Scientist: The target is the DUF465 domain-containing protein from an Aliiglaciecola species.

Target sequence: MQFEKHTLVNDFPEHHHTIRHLKMNDLHFAKLFDQYHEIENEVHQIEEKNNPVSDEYLETLKNQRISLKDQLYRLIQKTEKAL

Starting minibinder: SSEEEIEANVAELALELMAALRRIYEKTEERLGRPATAEDKRRVNRRTLRAFNAGVEEYRRSGGSPEAARRVREALEAELAAQ

The two are predicted to dock like this:
Amino acid sequence: MQFEKHTLVNDFPEHHHTIRHLKMNDLHFAKLFDQYHEIENEVHQIEEKNNPVSDEYLETLKNQRISLKDQLYRLIQKTEKAL
Amino acid sequence: SSEEEIEANVAELALELMAALRRIYEKTEERLGRPATAEDKRRVNRRTLRAFNAGVEEYRRSGGSPEAARRVREALEAELAAQ
């Protein structure tokens, strides 16, 4: 639990309320949120090291993590702007 | 919005890659009768990732062609079946 450093809430603590709202009420956001955390969990396990994978695979996952985080952030901003 | 749909679908394909590699490692270990080494995993990763990355690049270039997404999935299934 202390080692889950890239959860969406940890990266955007100032948006915690909006993240919770969207996760509960927006199916598109909830899907992207779950995809983000599945990929983050895999990256975290690889980097904790007992998973001997290629650097190329890890880089592929990190790129998708960035892409998903950007999409989630845009949805958060859109929601907050509309309020 | 179509860019967001494309990237969400790429993330889904990345989750399918993660699941496929886990199963490929399991089948490799069954076939060899021993735990997969780092080199075993790198060899499998290299082949599978080459097909995946090429297919995702084509998927993006095509503007999200369903045929290109299908080809990515077929490449993953082919790698799994080859084990």
């Amino acid at each position: 639990m202390q080692f889950e450093k890239h959860t969406l809430v940890n990266d955007f603590p100032e948006h915690h309320h909006t993240i919770r709202h969207l996760k509960m009420n927006d199916l598109h956001f909830a899907k992207l949120f779950d995809q983000y955390h599945e990929i983050e969990n895999e990256v975290h396990q690889i980097e904790e090291k007992n998973n001997p994978v290629s650097d190329e695979y890890l880089e592929t996952l990190k790129n998708q993590r960035i892409s998903l985080k950007d999409q989630l952030y845009r949805l958060i901003q859109k929601t907050e702007k509309a309020l | 919005s179509s860019e967001e749909e494309i990237e969400a679908n790429v993330a889904e394909l990345a989750l399918e890659l993660m699941a496929a590699l886990r199963r490929i490692y399991e089948k490799t270990e069954e076939r060899l009768g021993r735990p997969a080494t780092a080199e075993d995993k790198r060899r499998v990763n290299r082949r599978t990732l080459r097909a995946f990355n090429a297919g995702v690049e084509e998927y993006r270039r095509s503007g999200g062609s369903p045929e290109a997404a299908r080809r990515v999935r077929e490449a993953l299934e082919a790698e799994l079946a080859a084990q």

None of these binders has been made or tested; all structures and binding effects are predictions.

The first trial is Leu21→Gln, in the binder's first helix. How does it fare?

Colleague: It comes out far behind in the prediction. Leu21 rests against the target's Tyr57, whereas the glutamine variant has no reliably predicted position on the target. A polar amide is probably a poor substitute for leucine beside that aromatic ring. The starting design remains the parent, the best design so far, on which the next trial builds.

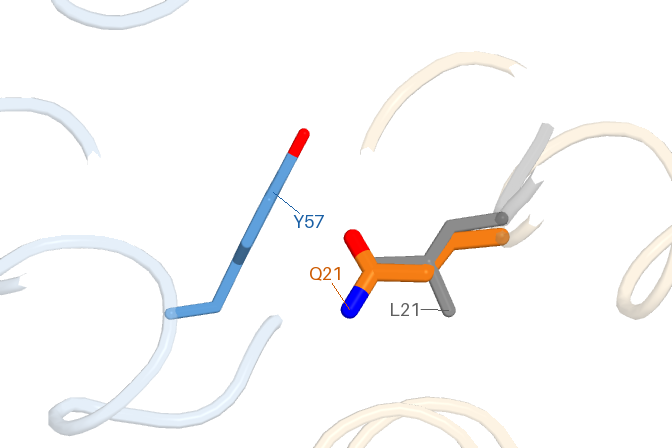
Leu21→Gln is overlaid on the parent's pose near target Tyr57, with the old side chain gray, the new one orange and target residues blue. Dashes in these pictures mark polar contacts in a single prediction; the description keeps to bonds found in a majority of the models.

Scientist: What about Val10→Gln together with Met18→Tyr, in the same helix?

Colleague: The pair is computed to be strongly unfavorable. In the parent, Val10 only grazes target Gln64, while Met18 nestles among target Ile39, Glu42, Tyr57 and Leu61. The variant cannot be placed with confidence. A rigid ring may not fit where flexible methionine does, but either mutation could be responsible.

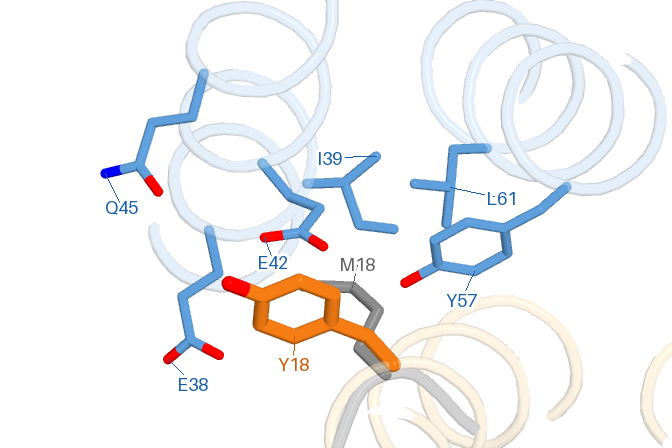
Met18→Tyr is overlaid on the parent's pose among target Glu38, Ile39, Glu42, Gln45, Tyr57 and Leu61.

Scientist: And Met18→Arg, combined with Leu49→Gly in the second helix?

Colleague: That falls far behind in the prediction, with no dependable model of the complex. Met18 and Leu49 both touch target Tyr57 in the parent, and Leu49 also meets target Glu56. Arginine brings charge to a largely nonpolar patch, while glycine removes a side chain and tends to loosen helices. This trial cannot separate those possible costs.

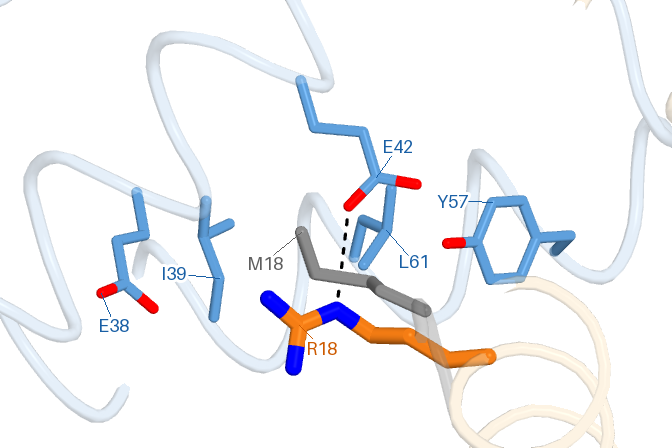
Met18→Arg is shown with target Glu38, Ile39, Glu42, Tyr57 and Leu61.

Scientist: How does Asn45→Leu do, in the second helix?

Colleague: It is computed to be much less favorable than the parent. Asn45 lies just within reach of target Val53 and Ser54, in a loop, and Tyr57, in a helix. With leucine, the binder's placement becomes uncertain. My inference is that this junction suits a small side chain able to form hydrogen bonds.

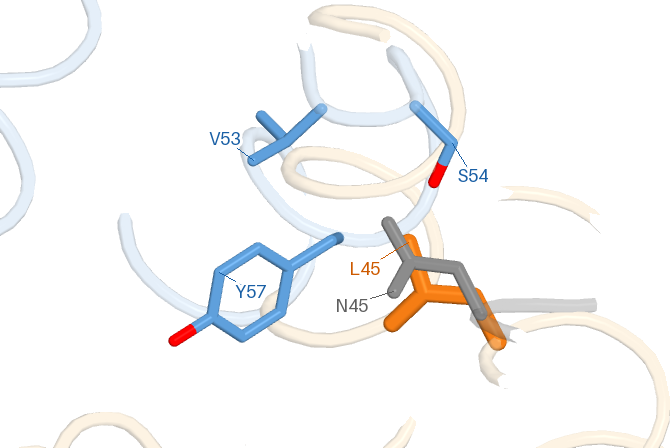
Asn45→Leu is overlaid on the parent's pose beside target Val53, Ser54 and Tyr57.

Scientist: What does Glu12→Gln do in the first helix?

Colleague: It comes out about level in the prediction, so the parent stays. Both side chains hydrogen-bond to target Gln35, which suggests that this contact needs no negative charge. Elsewhere, binder Asn45 settles against target Ser54, without an evident net benefit.

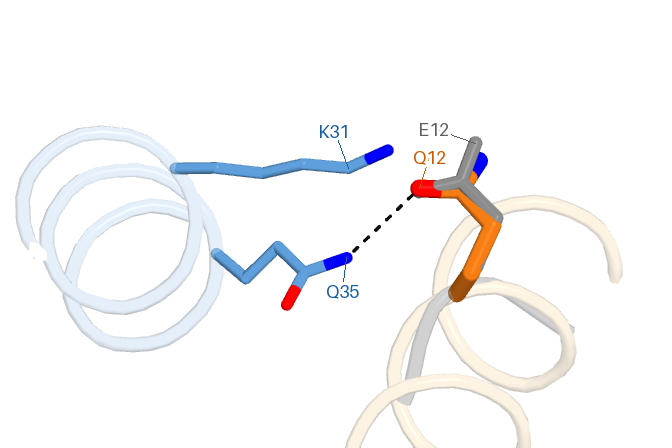
Glu12→Gln is shown with target Lys31 and Gln35.

Scientist: Next is Leu15→Ala in the first helix with Asn53→Phe in the second. What happens?

Colleague: The prediction puts the pair far behind, and it yields no trustworthy arrangement of the two chains. The parent's Leu15 lies across target Gln35, Glu38 and Ile39, while its Asn53 brushes target Glu56 and Thr60. Alanine would give up packing, and phenylalanine would put a nonpolar ring by polar neighbors, but neither can be singled out.

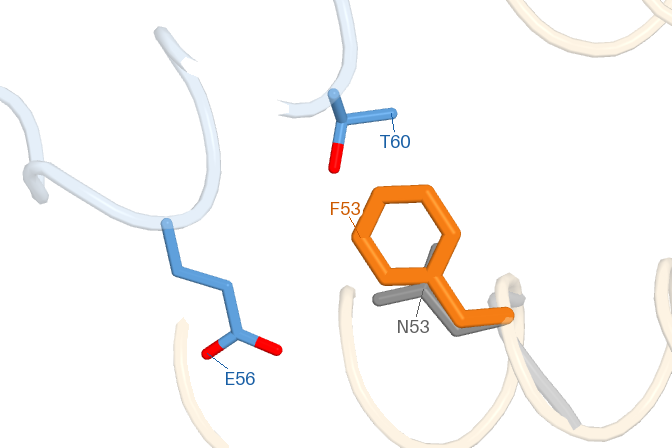
Asn53→Phe is overlaid on the parent's pose near target Glu56 and Thr60.

Scientist: And Arg60→Tyr, farther along the second helix?

Colleague: That is computed to be highly unfavorable. Arg60 makes only glancing contact with target Gln64, yet the tyrosine variant has no convincing docked position. The contacts do not explain so large an effect.

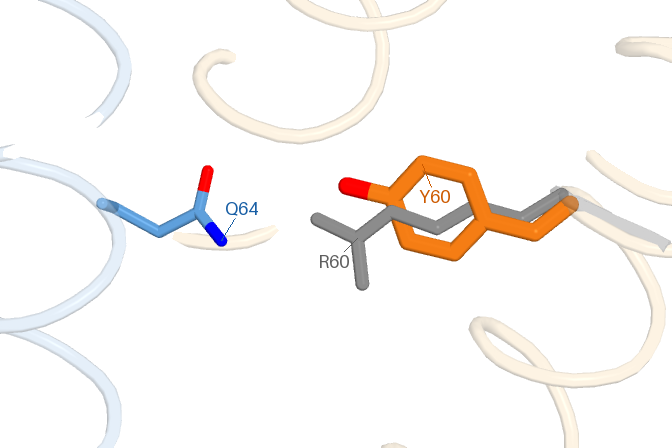
Arg60→Tyr is overlaid on the parent's pose next to target Gln64.

Scientist: What about Phe52→Leu, also in the second helix?

Colleague: It lands far behind in the prediction, and where it sits on the target is unclear. Phe52 scarcely reaches target Thr60, so there is little direct contact to lose. The ring might support the binder's own fold, though that is conjecture.

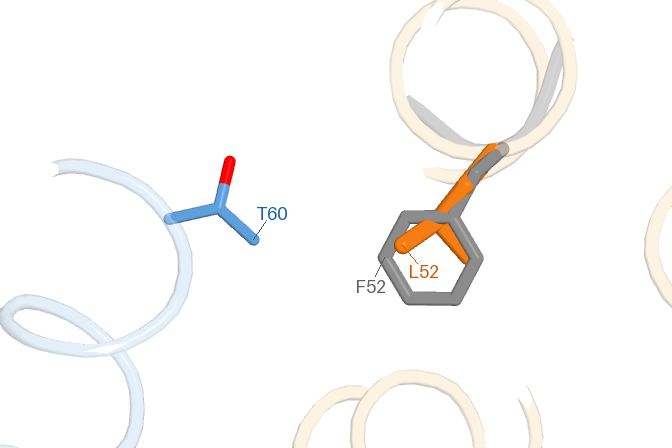
Phe52→Leu is shown with target Thr60.

Scientist: How do Ala8→Glu and Ala14→Phe fare together in the first helix?

Colleague: They come out ahead in the prediction, and both enter the new parent. Ala8 only skims target Leu32, Gln35 and Gln71. Glu8 hydrogen-bonds to target His28, packs against it and Lys31, and has a backbone hydrogen bond with Gln35. Ala14 hardly meets target Ile39 and Gln64, whereas Phe14 lies against Thr60 and Gln64.

Binder Glu4 also gains contact with target His28, while binder Leu15 and Met18 lose their packing against target Gln35 and Tyr57, respectively. Both larger side chains seem to reach surface that alanine leaves uncovered, although this trial alone cannot divide the credit.

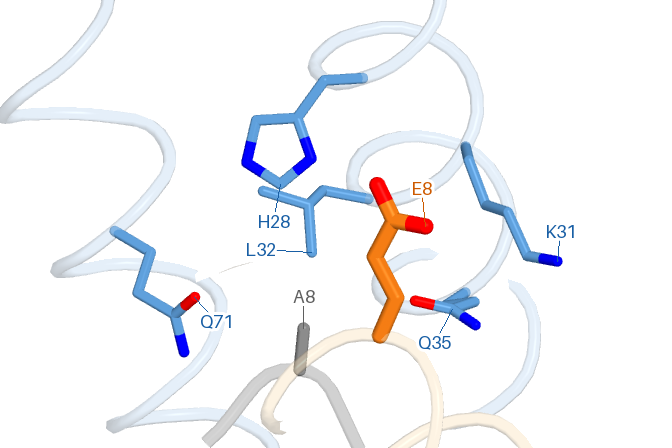
Ala8→Glu is shown with target His28, Lys31, Leu32, Gln35 and Gln71.

Scientist: What does Asn53→Arg do on that parent?

Colleague: It is computed to be favorable and is carried forward. In this parent, Asn53 has just a faint contact with target Thr60. Arginine packs against that threonine, hydrogen-bonds to it and forms a salt bridge with target Glu56. Its length and positive charge appear well matched to this polar, acidic stretch of helix.

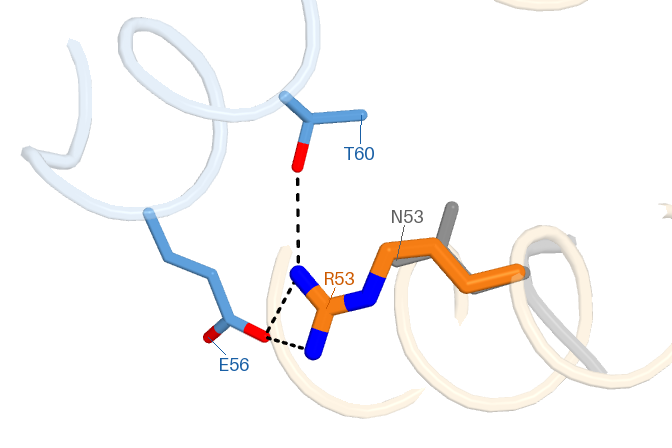
Asn53→Arg is shown with target Glu56 and Thr60.

Scientist: And Glu7→Phe, early in the first helix?

Colleague: It comes out behind in the prediction, so Glu7 stays. Glutamate rests against target Gln71, and phenylalanine keeps that contact while adding target Leu32, Ser67 and Leu68. Those additions do not account for the result. The ring may be awkward in a partly exposed spot, and touching more of the target does not guarantee better predicted binding.

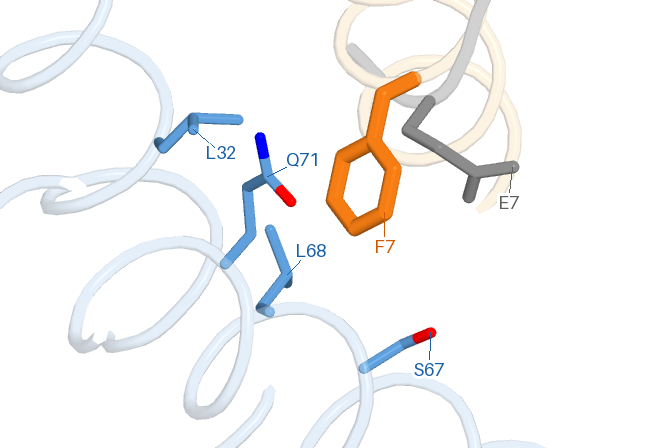
Glu7→Phe is shown with target Leu32, Ser67, Leu68 and Gln71.

Scientist: What happens with Glu8→Ala, which restores the starting residue?

Colleague: The reversal is computed to be unfavorable. Alanine retains the backbone hydrogen bond with target Gln35 but loses the contacts with target His28 and Lys31, presumably because it is too short and has no polar tip. Since binder Phe14 is unchanged, this isolates a predicted benefit from Glu8, which stays. It does not tell us what Phe14 contributes.

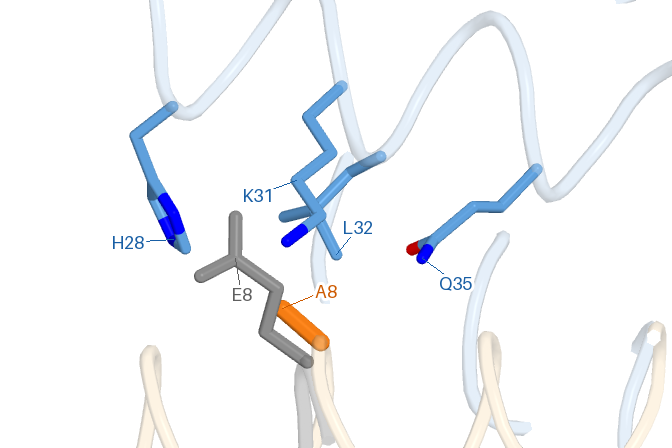
Glu8→Ala is shown with target His28, Lys31, Leu32 and Gln35.

Scientist: How about Leu49→Gln, in the second helix?

Colleague: The prediction places it far behind the parent. Like leucine, glutamine lies against target Glu56 and Tyr57. It even adds a hydrogen bond to target Thr60, and binder Asn45 gains packing against Tyr57. A plausible reading is that taking an amide out of water costs more than the new bond repays, so leucine is the better cover for the tyrosine.

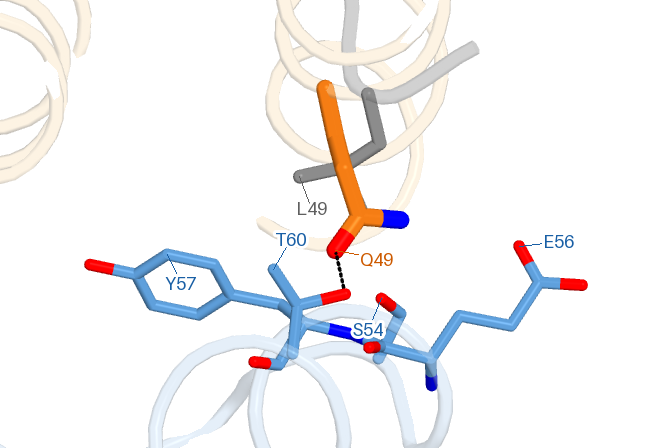
Leu49→Gln is shown with target Ser54, Glu56, Tyr57 and Thr60.

Scientist: And Met18→Asn on its own?

Colleague: That is computed to be unfavorable by a wide margin. Met18 now contacts target Ile39, Glu42 and Leu61, and with asparagine no credible complex emerges. A short, polar side chain probably cannot fill that space. A need for flexible, nonpolar bulk would also fit the tyrosine and arginine trials, though each carries a second mutation.

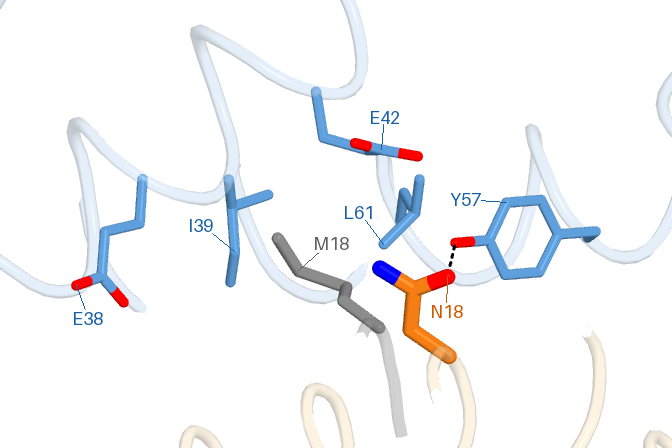
Met18→Asn is shown with target Glu38, Ile39, Glu42, Tyr57 and Leu61.

Scientist: What about Lys41→Ile, near the start of the second helix?

Colleague: It comes out ahead in the prediction and joins the parent. Both residues sit against Pro52 in the target's loop, but branched, nonpolar isoleucine may suit the proline ring better. Other contacts shift too. Binder Glu8 gains a salt bridge with target Lys31 while losing its packing against His28, binder Phe14 reaches target Leu61, and binder Arg42 moves from target Ser54 to Pro52. The benefit may therefore be spread along the interface.

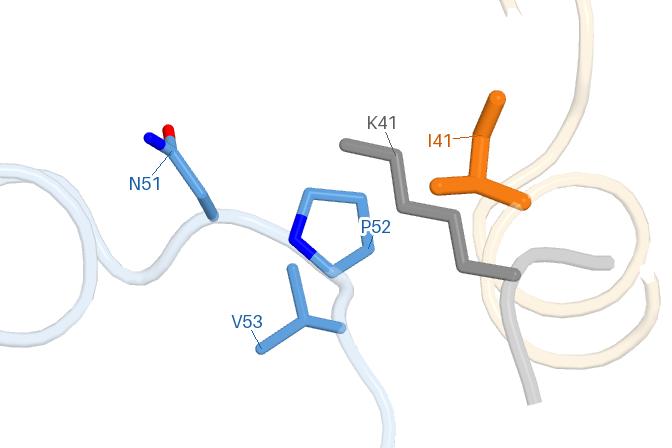
Lys41→Ile is shown with target Asn51, Pro52 and Val53.

Scientist: How does Glu8→Lys fare?

Colleague: It is computed to be strongly unfavorable and is not kept. Glu8 has a hydrogen bond to target His28 and a salt bridge with target Lys31, whereas the lysine variant cannot be positioned reliably. Reversing the charge probably turns attraction to Lys31 into repulsion, consistent with the milder loss for neutral alanine.

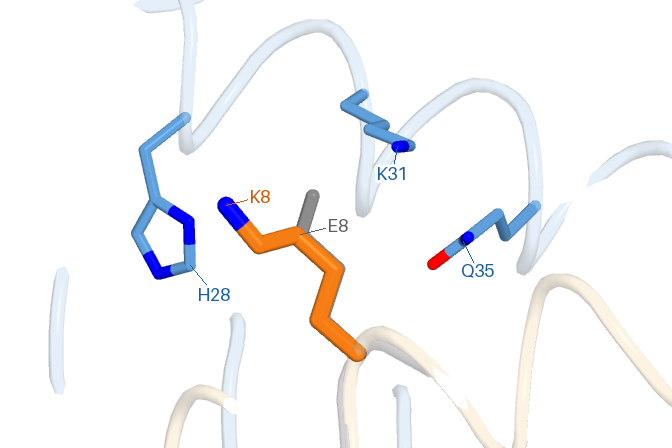
Glu8→Lys is overlaid on the parent's pose near target His28, Lys31 and Gln35.

Scientist: Which design is best overall?

Colleague: The one carrying Ala8→Glu, Ala14→Phe, Lys41→Ile and Asn53→Arg. It comes out far ahead of the start in the prediction, and its interface is modelled with confidence.

Final sequence: SSEEEIEENVAELFLELMAALRRIYEKTEERLGRPATAEDIRRVNRRTLRAFRAGVEEYRRSGGSPEAARRVREALEAELAAQ

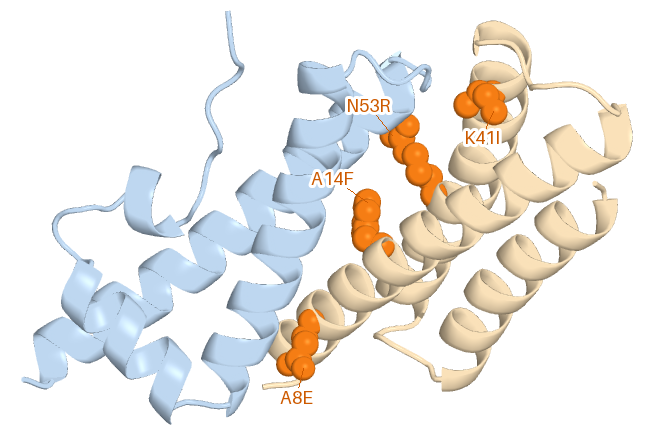
The whole final complex shows the target in pale blue and the binder in pale orange, with side chains that differ from the start as orange spheres.

Scientist: So what does this target want from a binder?

Colleague: The predictions favor a nonpolar center. Binder Leu17, Leu21 and Leu49 gather around target Tyr57, binder Met18 covers target Ile39 and Glu42, and binder Leu15 meets target Gln35 and Glu38. Binder Phe14 lies over target Thr60, Leu61 and Gln64. Single mutations support leucine at 21 and 49 and methionine at 18, while the others' separate contributions are unknown.

At the target's loop, the predictions favor nonpolar isoleucine at binder position 41, against Pro52, and small, polar asparagine at 45, which hydrogen-bonds to target Ser54 in the final model. Around the center, they favor complementary charges: glutamate at 8, facing target His28 and Lys31, and arginine at 53, facing target Glu56. At 12, glutamate and glutamine serve about equally as partners for target Gln35.

The predictions argue against polar amides at binder positions 18, 21 and 49, lysine or alanine at 8, leucine at 45 and phenylalanine at 7. They also favor keeping binder Phe52 and Arg60, so light contact with the target does not make a residue free to change.